Designing a nanobody against an archaeal PRC-barrel domain-containing protein

Our target is a PRC-barrel domain-containing protein from Archaea: MVPTTFGRELLGRDVVDASNDKLGTMADFCVDMDTGSIVSLLVVIDQGIDPKFLPWPTSEGLLSVPVSEVAKIGSAIQLTR

Our starting nanobody, numbered sequentially along its chain, is: QVQLQESGGGLVQPGGSLRLSCAASGFTSNVLYMNWVRQAPGEGREWVSSIRWSDGSTYYADSVKGRFTIARDNVKNTLYLLMDSLKSDDTAVYYCARLEKKDKDIGNYRGSWGQGTQVTVSS

Predicted starting complex, target first:
Amino acid sequence: MVPTTFGRELLGRDVVDASNDKLGTMADFCVDMDTGSIVSLLVVIDQGIDPKFLPWPTSEGLLSVPVSEVAKIGSAIQLTR
Amino acid sequence: QVQLQESGGGLVQPGGSLRLSCAASGFTSNVLYMNWVRQAPGEGREWVSSIRWSDGSTYYADSVKGRFTIARDNVKNTLYLLMDSLKSDDTAVYYCARLEKKDKDIGNYRGSWGQGTQVTVSS
Repeated sequence: MVPTTFGRELLGRDVVDASNDKLGTMADFCVDMDTGSIVSLLVVIDQGIDPKFLPWPTSEGLLSVPVSEVAKIGSAIQLTR
Repeated sequence: QVQLQESGGGLVQPGGSLRLSCAASGFTSNVLYMNWVRQAPGEGREWVSSIRWSDGSTYYADSVKGRFTIARDNVKNTLYLLMDSLKSDDTAVYYCARLEKKDKDIGNYRGSWGQGTQVTVSS
């Protein structure tokens, strides 16, 4: 059984890479309307990084990170890389 | 001095193919991603494709999946973008971009852009 939390608890958390270096801040979810599944996280990228350097598309200026890239969710949302 | 230099752009008919190259120098173990980003006239820059330097994993925008292929040649330190089935809305300046980590004590990232190469798809 996997621990769960409310979606609003994730908003505003730091998003970090595998080395704990901050990429940005969690801002929203992208949901598949056919299944109700969360398919990606929308991330505001830190000011020193152009999101075009990261391997994911942008949506409305936010980086769309597939949920498969998430390694774990704790005090920060940590990506696999 | 420029450490990223793109080439291979040109004029091509719809349905045609092009191969873009990006000659890269100064590669270090700090490189995270090499990227292709494009900018159409009057538009912002749009991410196209990336390759993760550590393991060669590839990533594509939905608009180019199945038509474009990103590749690298570690011997020549060259990044490629193979573009097939080109359409008029692929017309843009294509940039090579490199993301690397700064010194670990600072914990920050650094991005570098090439000068761009023009791709024009028109009948």

None of these binders has been made or tested, so every structure and outcome is a computed prediction.

1. We begin in the binder's CDR3 with p.Lys104Ser, p.Tyr109His and p.Gly111Gln, which together are predicted to hurt binding. They remove a positive charge, shrink an aromatic ring and give a flexible glycine position a side chain. Neither design can be placed reliably on the target, so contacts offer no explanation. The starting design remains our parent sequence, the one we build on.

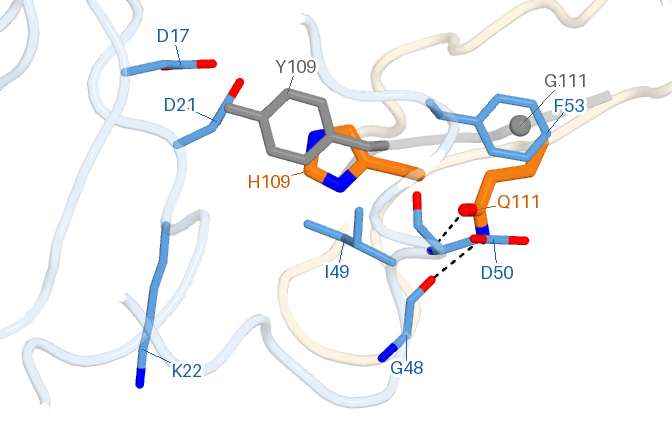
Here are p.Tyr109His and p.Gly111Gln with target Lys22, Ile49 and Phe53, old side chains in gray, new ones in orange and target residues in blue. These views use one predicted model apiece and draw its polar contacts as dashes; some don't hold up in repeat predictions, and the text doesn't count them.

2. Benchmarked against the parent sequence, the p.Leu99Ile variant ranks lower for predicted binding. This CDR3 substitution preserves size and hydrophobicity but moves the branch point next to the backbone. Shape may therefore matter here, although we have no dependable model of either complex. We keep leucine.

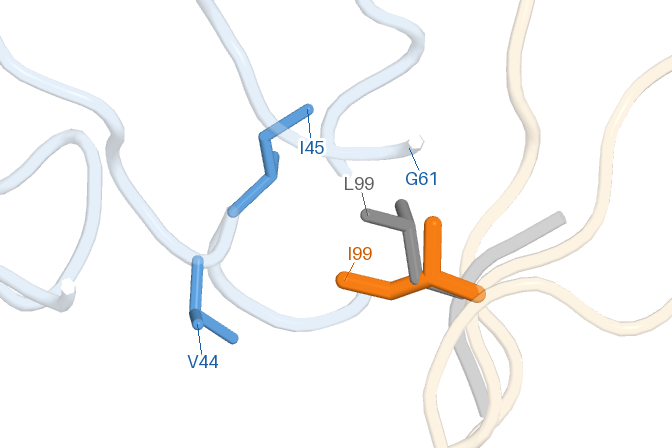
This is p.Leu99Ile with target Val44, Ile45 and Gly61, the old binder superimposed on the new pose.

3. Here's my read on p.Tyr109His alone: probably a loss in predicted affinity. Histidine gives CDR3 a smaller, more polar ring without tyrosine's hydroxyl. The binding geometry is still uncertain, but we learn that this substitution is unfavorable even without its companions from variant 1.

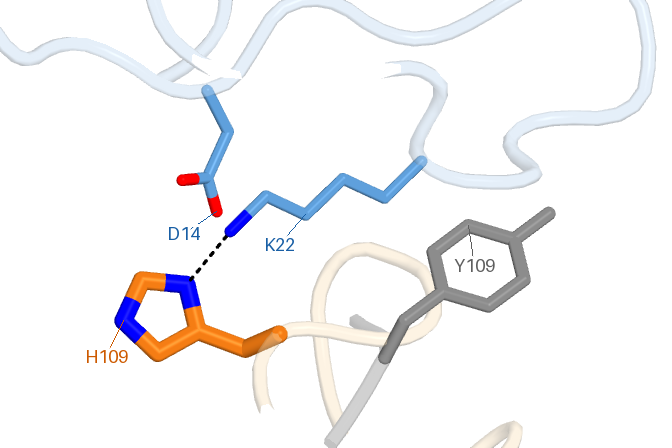
We see p.Tyr109His with target Asp14 and Lys22, the old binder overlaid on the new pose.

4. Combining p.Ser50Pro with p.Leu99Tyr is predicted to hurt binding. Proline restricts the CDR2 backbone and removes its amide hydrogen, while tyrosine adds bulk to CDR3. Either could be costly, and without a trustworthy placement I cannot separate them. The parent sequence stands.

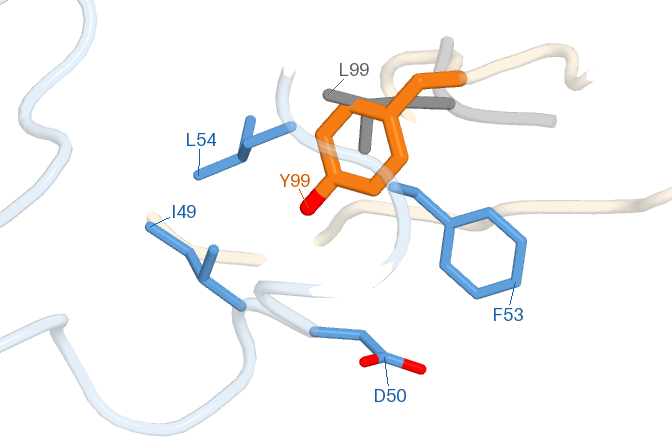
Here is p.Leu99Tyr with target Ile49, Asp50, Phe53 and Leu54.

5. Against the parent sequence, the variant with p.Lys102Tyr and p.Asn108Arg ranks higher for predicted binding. We now have a credible complex, in which CDR3's Tyr102 rests against target Asp21 and its Arg108 grazes target Gln47. The broad tyrosine ring may help settle the loop, but the substitutions arrive together and share the credit. Both go forward.

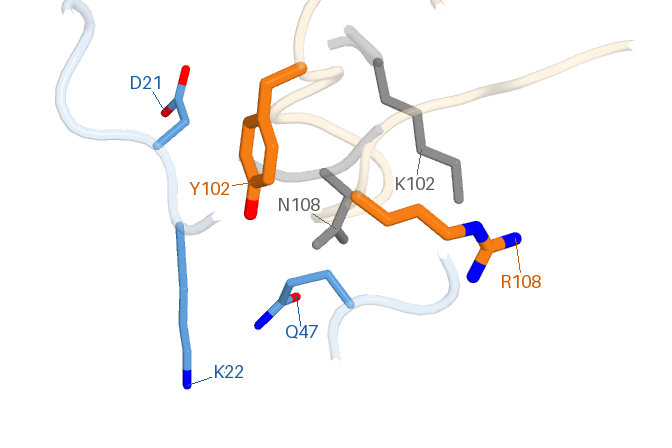
These are p.Lys102Tyr and p.Asn108Arg with target Asp21, Lys22 and Gln47, the old binder superimposed on the new pose.

6. My read on p.Asp55Ser and p.Ser57Ala in CDR2, with p.Arg110Lys in CDR3, is a probable gain in computed affinity. Of the new residues, only Ala57 reaches the target, brushing Arg81. Elsewhere, binder Arg52 leaves target Arg81 to form salt bridges with Asp17 and Asp21, and the backbone of binder Thr58 hydrogen-bonds to that target arginine. Binder Tyr102 loses its packing against target Asp21, and binder Tyr109 its hydrogen bond to target Asp17. Better charge pairing plausibly outweighs those losses, and all three substitutions join the parent sequence.

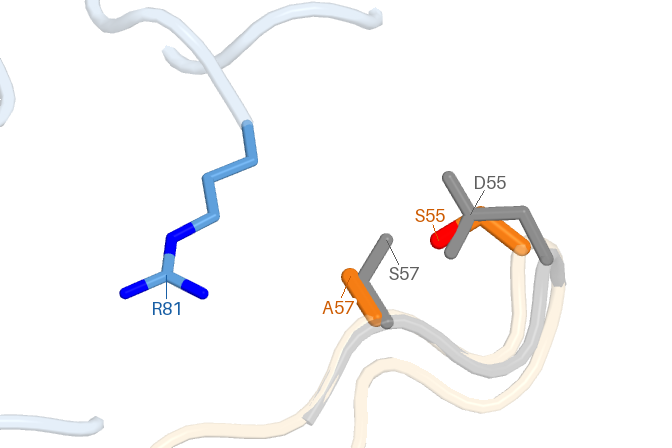
We see p.Ser57Ala and p.Asp55Ser with target Arg81, the old binder overlaid on the new pose.

7. The p.Met34Ser substitution is predicted to help binding greatly. Neither side chain at this CDR1 position makes a lasting contact with the target. Yet binder Tyr33, next door, gains a hydrogen bond to target Asp17, and framework Val37 now packs against target Lys52. Position 34 usually faces a nanobody's core, so I infer that a smaller residue lets the binding surface adjust. We keep serine.

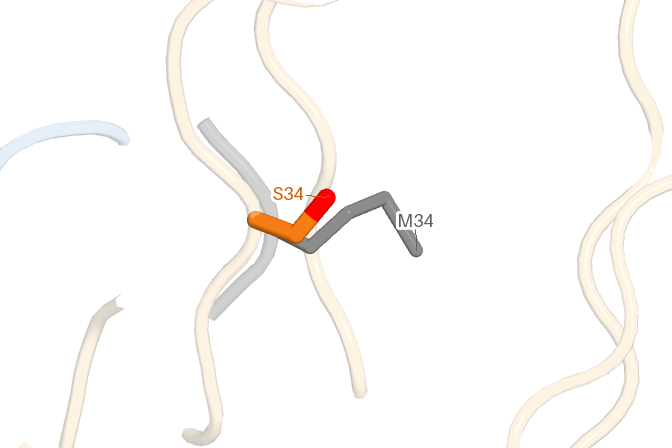
This is p.Met34Ser, with no target residue near enough to draw.

8. Compared with the parent sequence, the variant with p.Ser50Trp and p.Gly111Trp ranks far lower for predicted binding. Binder Ser50 normally sits against target Pro55, and binder Gly111 lightly touches target Phe53. With tryptophans there, the complex is no longer well defined. Large rings may simply not fit at one or both sites, and we keep neither.

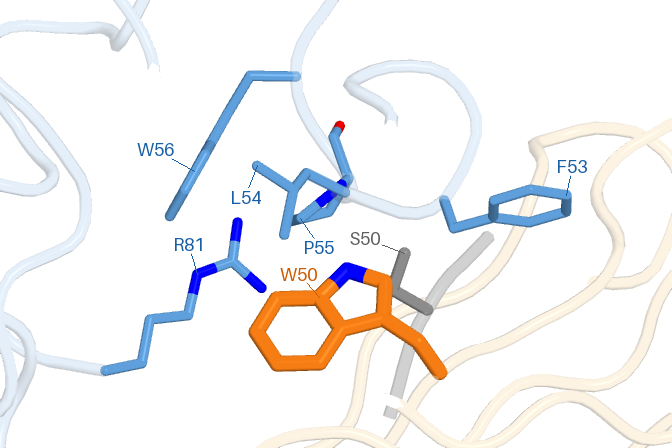
Here is p.Ser50Trp with target Phe53, Leu54, Pro55 and Trp56.

9. For p.Arg52Lys with p.Tyr59Ile, my read is a large loss in predicted affinity. In the parent's CDR2, Arg52 pairs with target Asp17 and Asp21 and hydrogen-bonds to Ser19, while binder Tyr59 lies against target Pro55, Trp56 and Arg81. Lysine keeps the charge without arginine's forked hydrogen-bonding group, and isoleucine lacks a flat ring. Either difference could explain why this variant has no convincing placement. We set it aside.

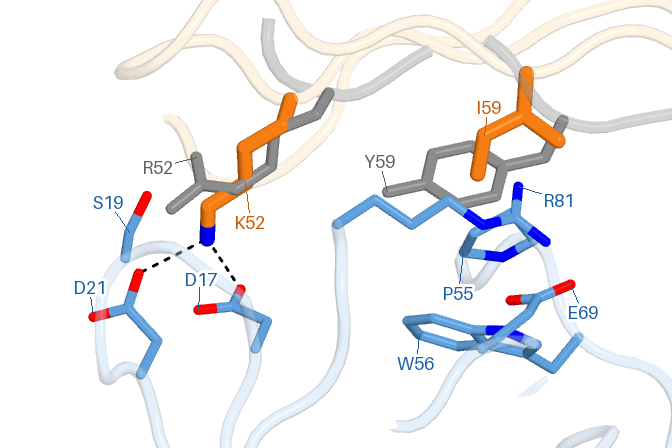
These are p.Arg52Lys and p.Tyr59Ile with target Asp17, Asp21, Pro55, Trp56 and Arg81.

10. Together, p.Lys104Ser and p.Ile106Thr are predicted to help binding. Neither CDR3 position engages the target consistently, before or after, so contacts do not explain the gain. Small polar residues may just suit this stretch of loop. Both are carried forward, including the serine that was part of the unfavorable combination in variant 1.

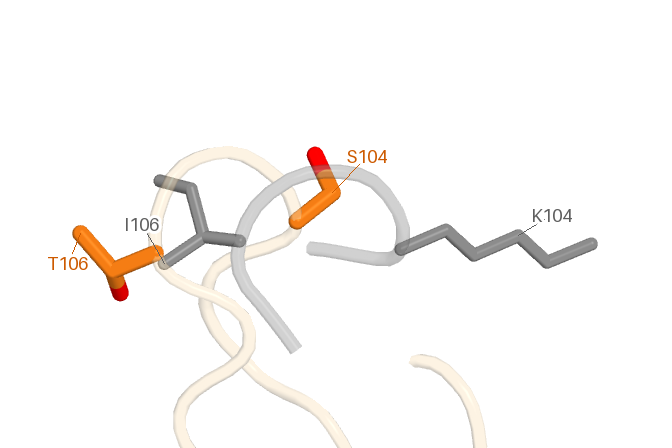
We see p.Ile106Thr and p.Lys104Ser, with no target residue close enough to show.

11. Benchmarked against the parent sequence, the variant with p.Ala57Ile and p.Ser112Arg ranks much lower for modelled binding. Binder Ala57 only skims target Arg81, as binder Ser112 does target Phe53. Both replacements are larger, one adds charge, and the binding geometry becomes uncertain. A light contact need not mean there is room to grow. The small residues stay.

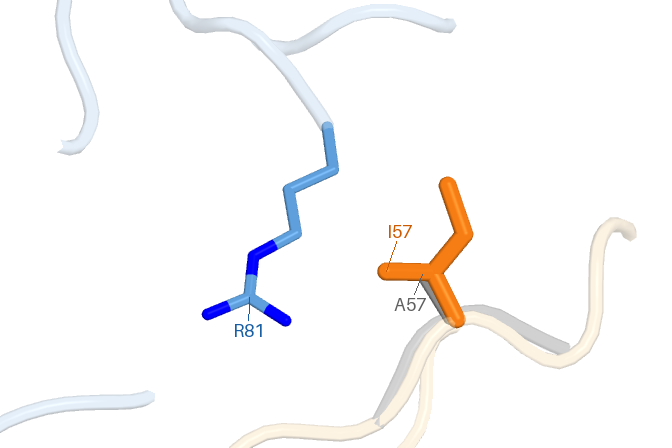
This is p.Ala57Ile with target Arg81, the variant superimposed on the parent's pose.

12. My read on p.Tyr59Phe with p.Gly111Asp is a steep drop in expected affinity. Phenylalanine retains the ring that binder Tyr59 sets against target Pro55, Trp56 and Arg81, losing only the hydroxyl. Aspartate puts a charge where binder Gly111 borders the target's hydrophobic Phe53. No reliable complex emerges, either substitution could be responsible, and both are dropped.

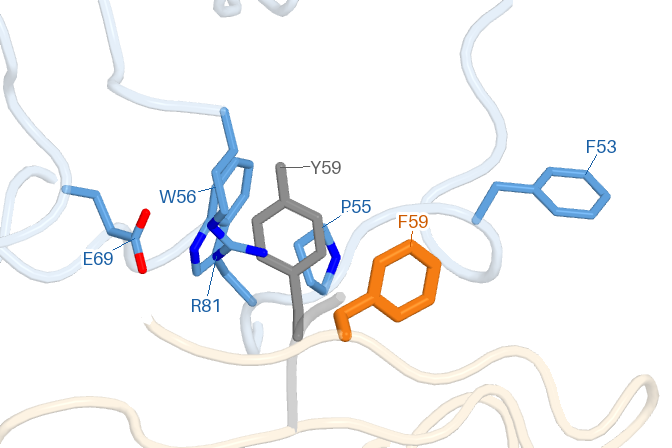
Here is p.Tyr59Phe with target Pro55, Trp56, Glu69 and Arg81.

13. The combination of p.Tyr33Phe, p.Arg52Tyr and p.Leu99Val is predicted to hurt binding badly. Binder Tyr33 hydrogen-bonds to target Asp17 and packs against Leu23, Leu54 and Pro55; phenylalanine cannot make that bond. A neutral tyrosine cannot replace binder Arg52's salt bridges. Valine has less reach than binder Leu99, which meets target Ile49, Phe53 and Leu54. Any of these could account for the poorly defined complex, and the parent sequence stands.

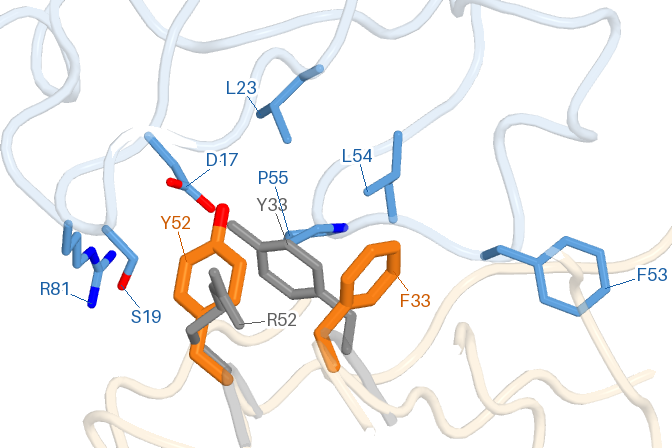
These are p.Tyr33Phe and p.Arg52Tyr with target Asp17, Ser19, Leu23 and Pro55, the variant overlaid on the parent's pose.

14. Against the parent sequence, the p.Tyr59Arg variant ranks far lower for predicted binding. This time we isolate the CDR2 position, and changing it is enough to leave the placement in doubt. I suspect arginine gives up the ring's packing against target Pro55 and Trp56 while bringing a like charge toward target Arg81. We keep tyrosine.

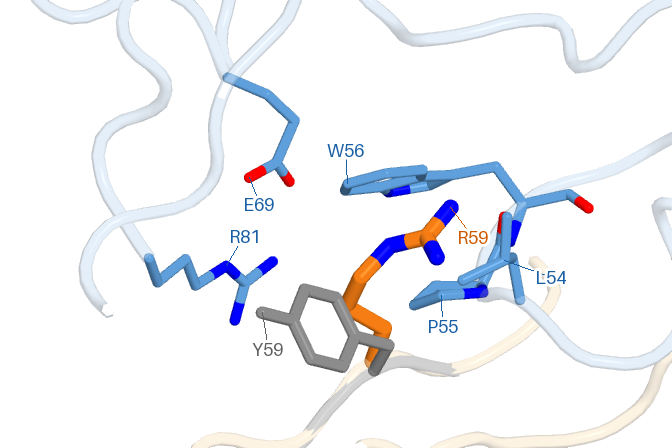
We see p.Tyr59Arg with target Pro55, Trp56 and Arg81, the variant superimposed on the parent's pose.

15. Here's my read on p.Tyr109His with p.Gly111Gln: probably a large loss in modelled affinity. Binder Tyr109 hydrogen-bonds to the backbone of target Lys22, uses its own backbone to bond with target Gln47, and packs against Gln47 and Ile49. Histidine retains only the Ile49 contact. Binder Gln111 does gain hydrogen bonds to the target backbone at Gly48 and Asp50, plus packing against Ile49 and Phe53. But binder Tyr33 loses target Asp17 and Leu23, and framework Trp47 loses target Trp56. The local gains seem to come at the expense of the wider fit, so neither substitution stays.

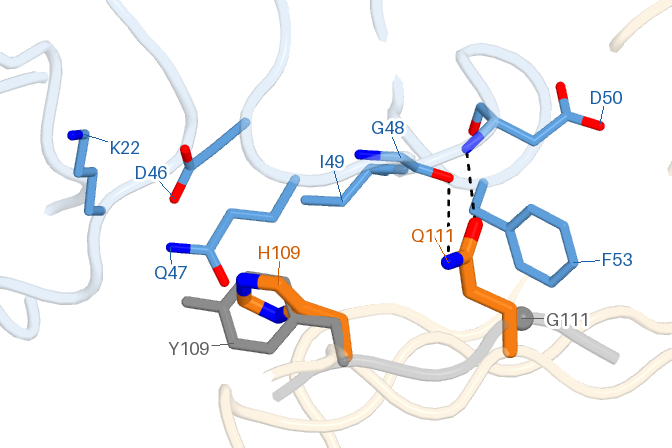
Here are p.Tyr109His and p.Gly111Gln with target Lys22, Gln47, Gly48, Ile49, Asp50 and Phe53.

16. Introducing p.Ser54Gln, p.Arg98Ile and p.Gly111Phe is predicted to hurt binding severely. The original contacts are all glancing: binder Ser54 with target Ser19, and binder Arg98 and Gly111 with target Phe53. Added bulk, or lost charge at the base of CDR3, might disturb the loops, but the resulting model is too uncertain to say. We discard the set.

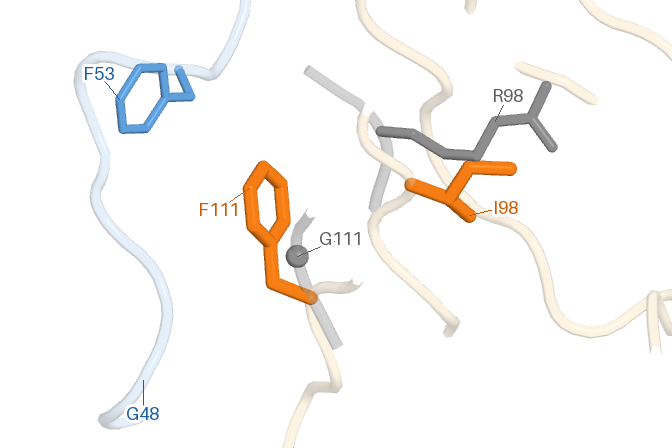
These are p.Gly111Phe and p.Arg98Ile with target Gly48 and Phe53.

17. Compared with the parent sequence, the variant with p.Asn30Ser, p.Tyr109Phe and p.Gly111Gln ranks much lower for computed binding. Asn30 in CDR1 has no persistent target contact. Phenylalanine lacks the hydroxyl that binder Tyr109 offers the backbone of target Lys22, and glutamine again replaces the glycine beside target Phe53. I suspect the CDR3 pair, though no dependable complex confirms it. Nothing carries forward.

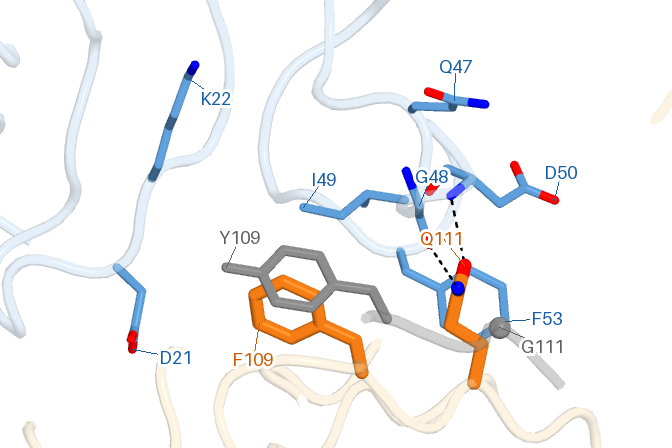
We see p.Tyr109Phe and p.Gly111Gln with target Lys22, Gln47, Ile49 and Phe53.

18. For p.Tyr33Phe, p.Asn35Met and p.Gly111Tyr, my read is a major loss in predicted affinity. Asn35 in CDR1 rests against target Phe53 and hydrogen-bonds to its backbone, a bond methionine is poorly equipped to make. The variant also removes the hydroxyl serving target Asp17 and adds a ring near target Phe53. Its placement is unresolved and no single cause is isolated. We retain the parent sequence.

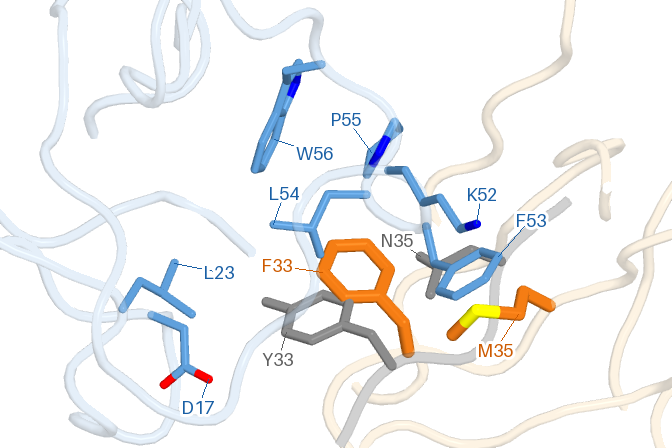
Here are p.Tyr33Phe and p.Asn35Met with target Asp17, Leu23, Phe53 and Pro55.

19. Pairing p.Tyr109Phe with p.Gly111Arg is predicted to hurt binding sharply. Again the hydroxyl that reaches target Lys22 goes, and now a long, charged side chain replaces the glycine beside target Phe53. The lost bond, crowding or reduced backbone freedom could each explain the lack of a clear binding mode. Neither substitution is kept.

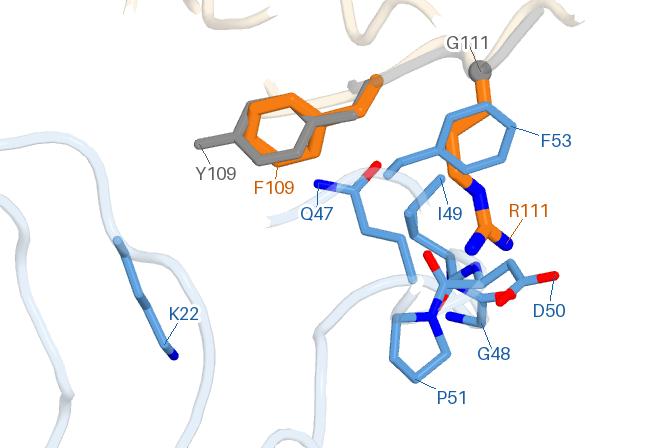
These are p.Tyr109Phe and p.Gly111Arg with target Lys22, Gln47, Ile49 and Phe53, the variant overlaid on the parent's pose.

Our best design is therefore variant 10, with a confidently modelled interface and far better predicted binding than the start. It carries p.Met34Ser, p.Asp55Ser, p.Ser57Ala, p.Lys102Tyr, p.Lys104Ser, p.Ile106Thr, p.Asn108Arg and p.Arg110Lys.

Its sequence is: QVQLQESGGGLVQPGGSLRLSCAASGFTSNVLYSNWVRQAPGEGREWVSSIRWSSGATYYADSVKGRFTIARDNVKNTLYLLMDSLKSDDTAVYYCARLEKYDSDTGRYKGSWGQGTQVTVSS

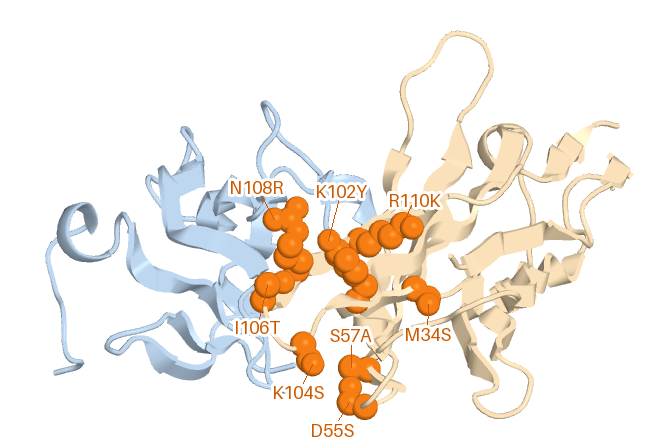
This is the whole final complex, with the target pale blue, the binder pale orange and side chains that differ from the start as orange spheres.

So what does this target want? The predictions favor hydrophobic and aromatic cover for its stretch from Ile49 to Pro57. Binder Ala97, Leu99 and Trp113 gather around target Phe53, whose backbone takes a hydrogen bond from binder Asn35. Binder Val37 meets target Lys52, while binder Trp47, the small Ser50 and Tyr59 surround target Pro55. Single substitutions support leucine over isoleucine at 99 and tyrosine over arginine at 59.

For the target's acidic Asp17 and Asp21, the models favor positive charges and hydrogen-bond donors: binder Arg52 spans both, Lys101 pairs with the latter, and the Tyr33 hydroxyl serves the former. They also favor tyrosine at binder 109, which links target Lys22, Gln47 and Ile49, with the backbone of binder Gly107 helping to hold that glutamine.

The predictions argue against removing those hydroxyls or enlarging binder positions 50, 57, 111 and 112, although that evidence comes from combined substitutions. Every replacement of Gly111 accompanies a predicted loss, but none is made alone. The computed gains come from outside the main contacts, most clearly from serine at 34, so the favored approach is to preserve the contacting side chains and adjust the residues around them.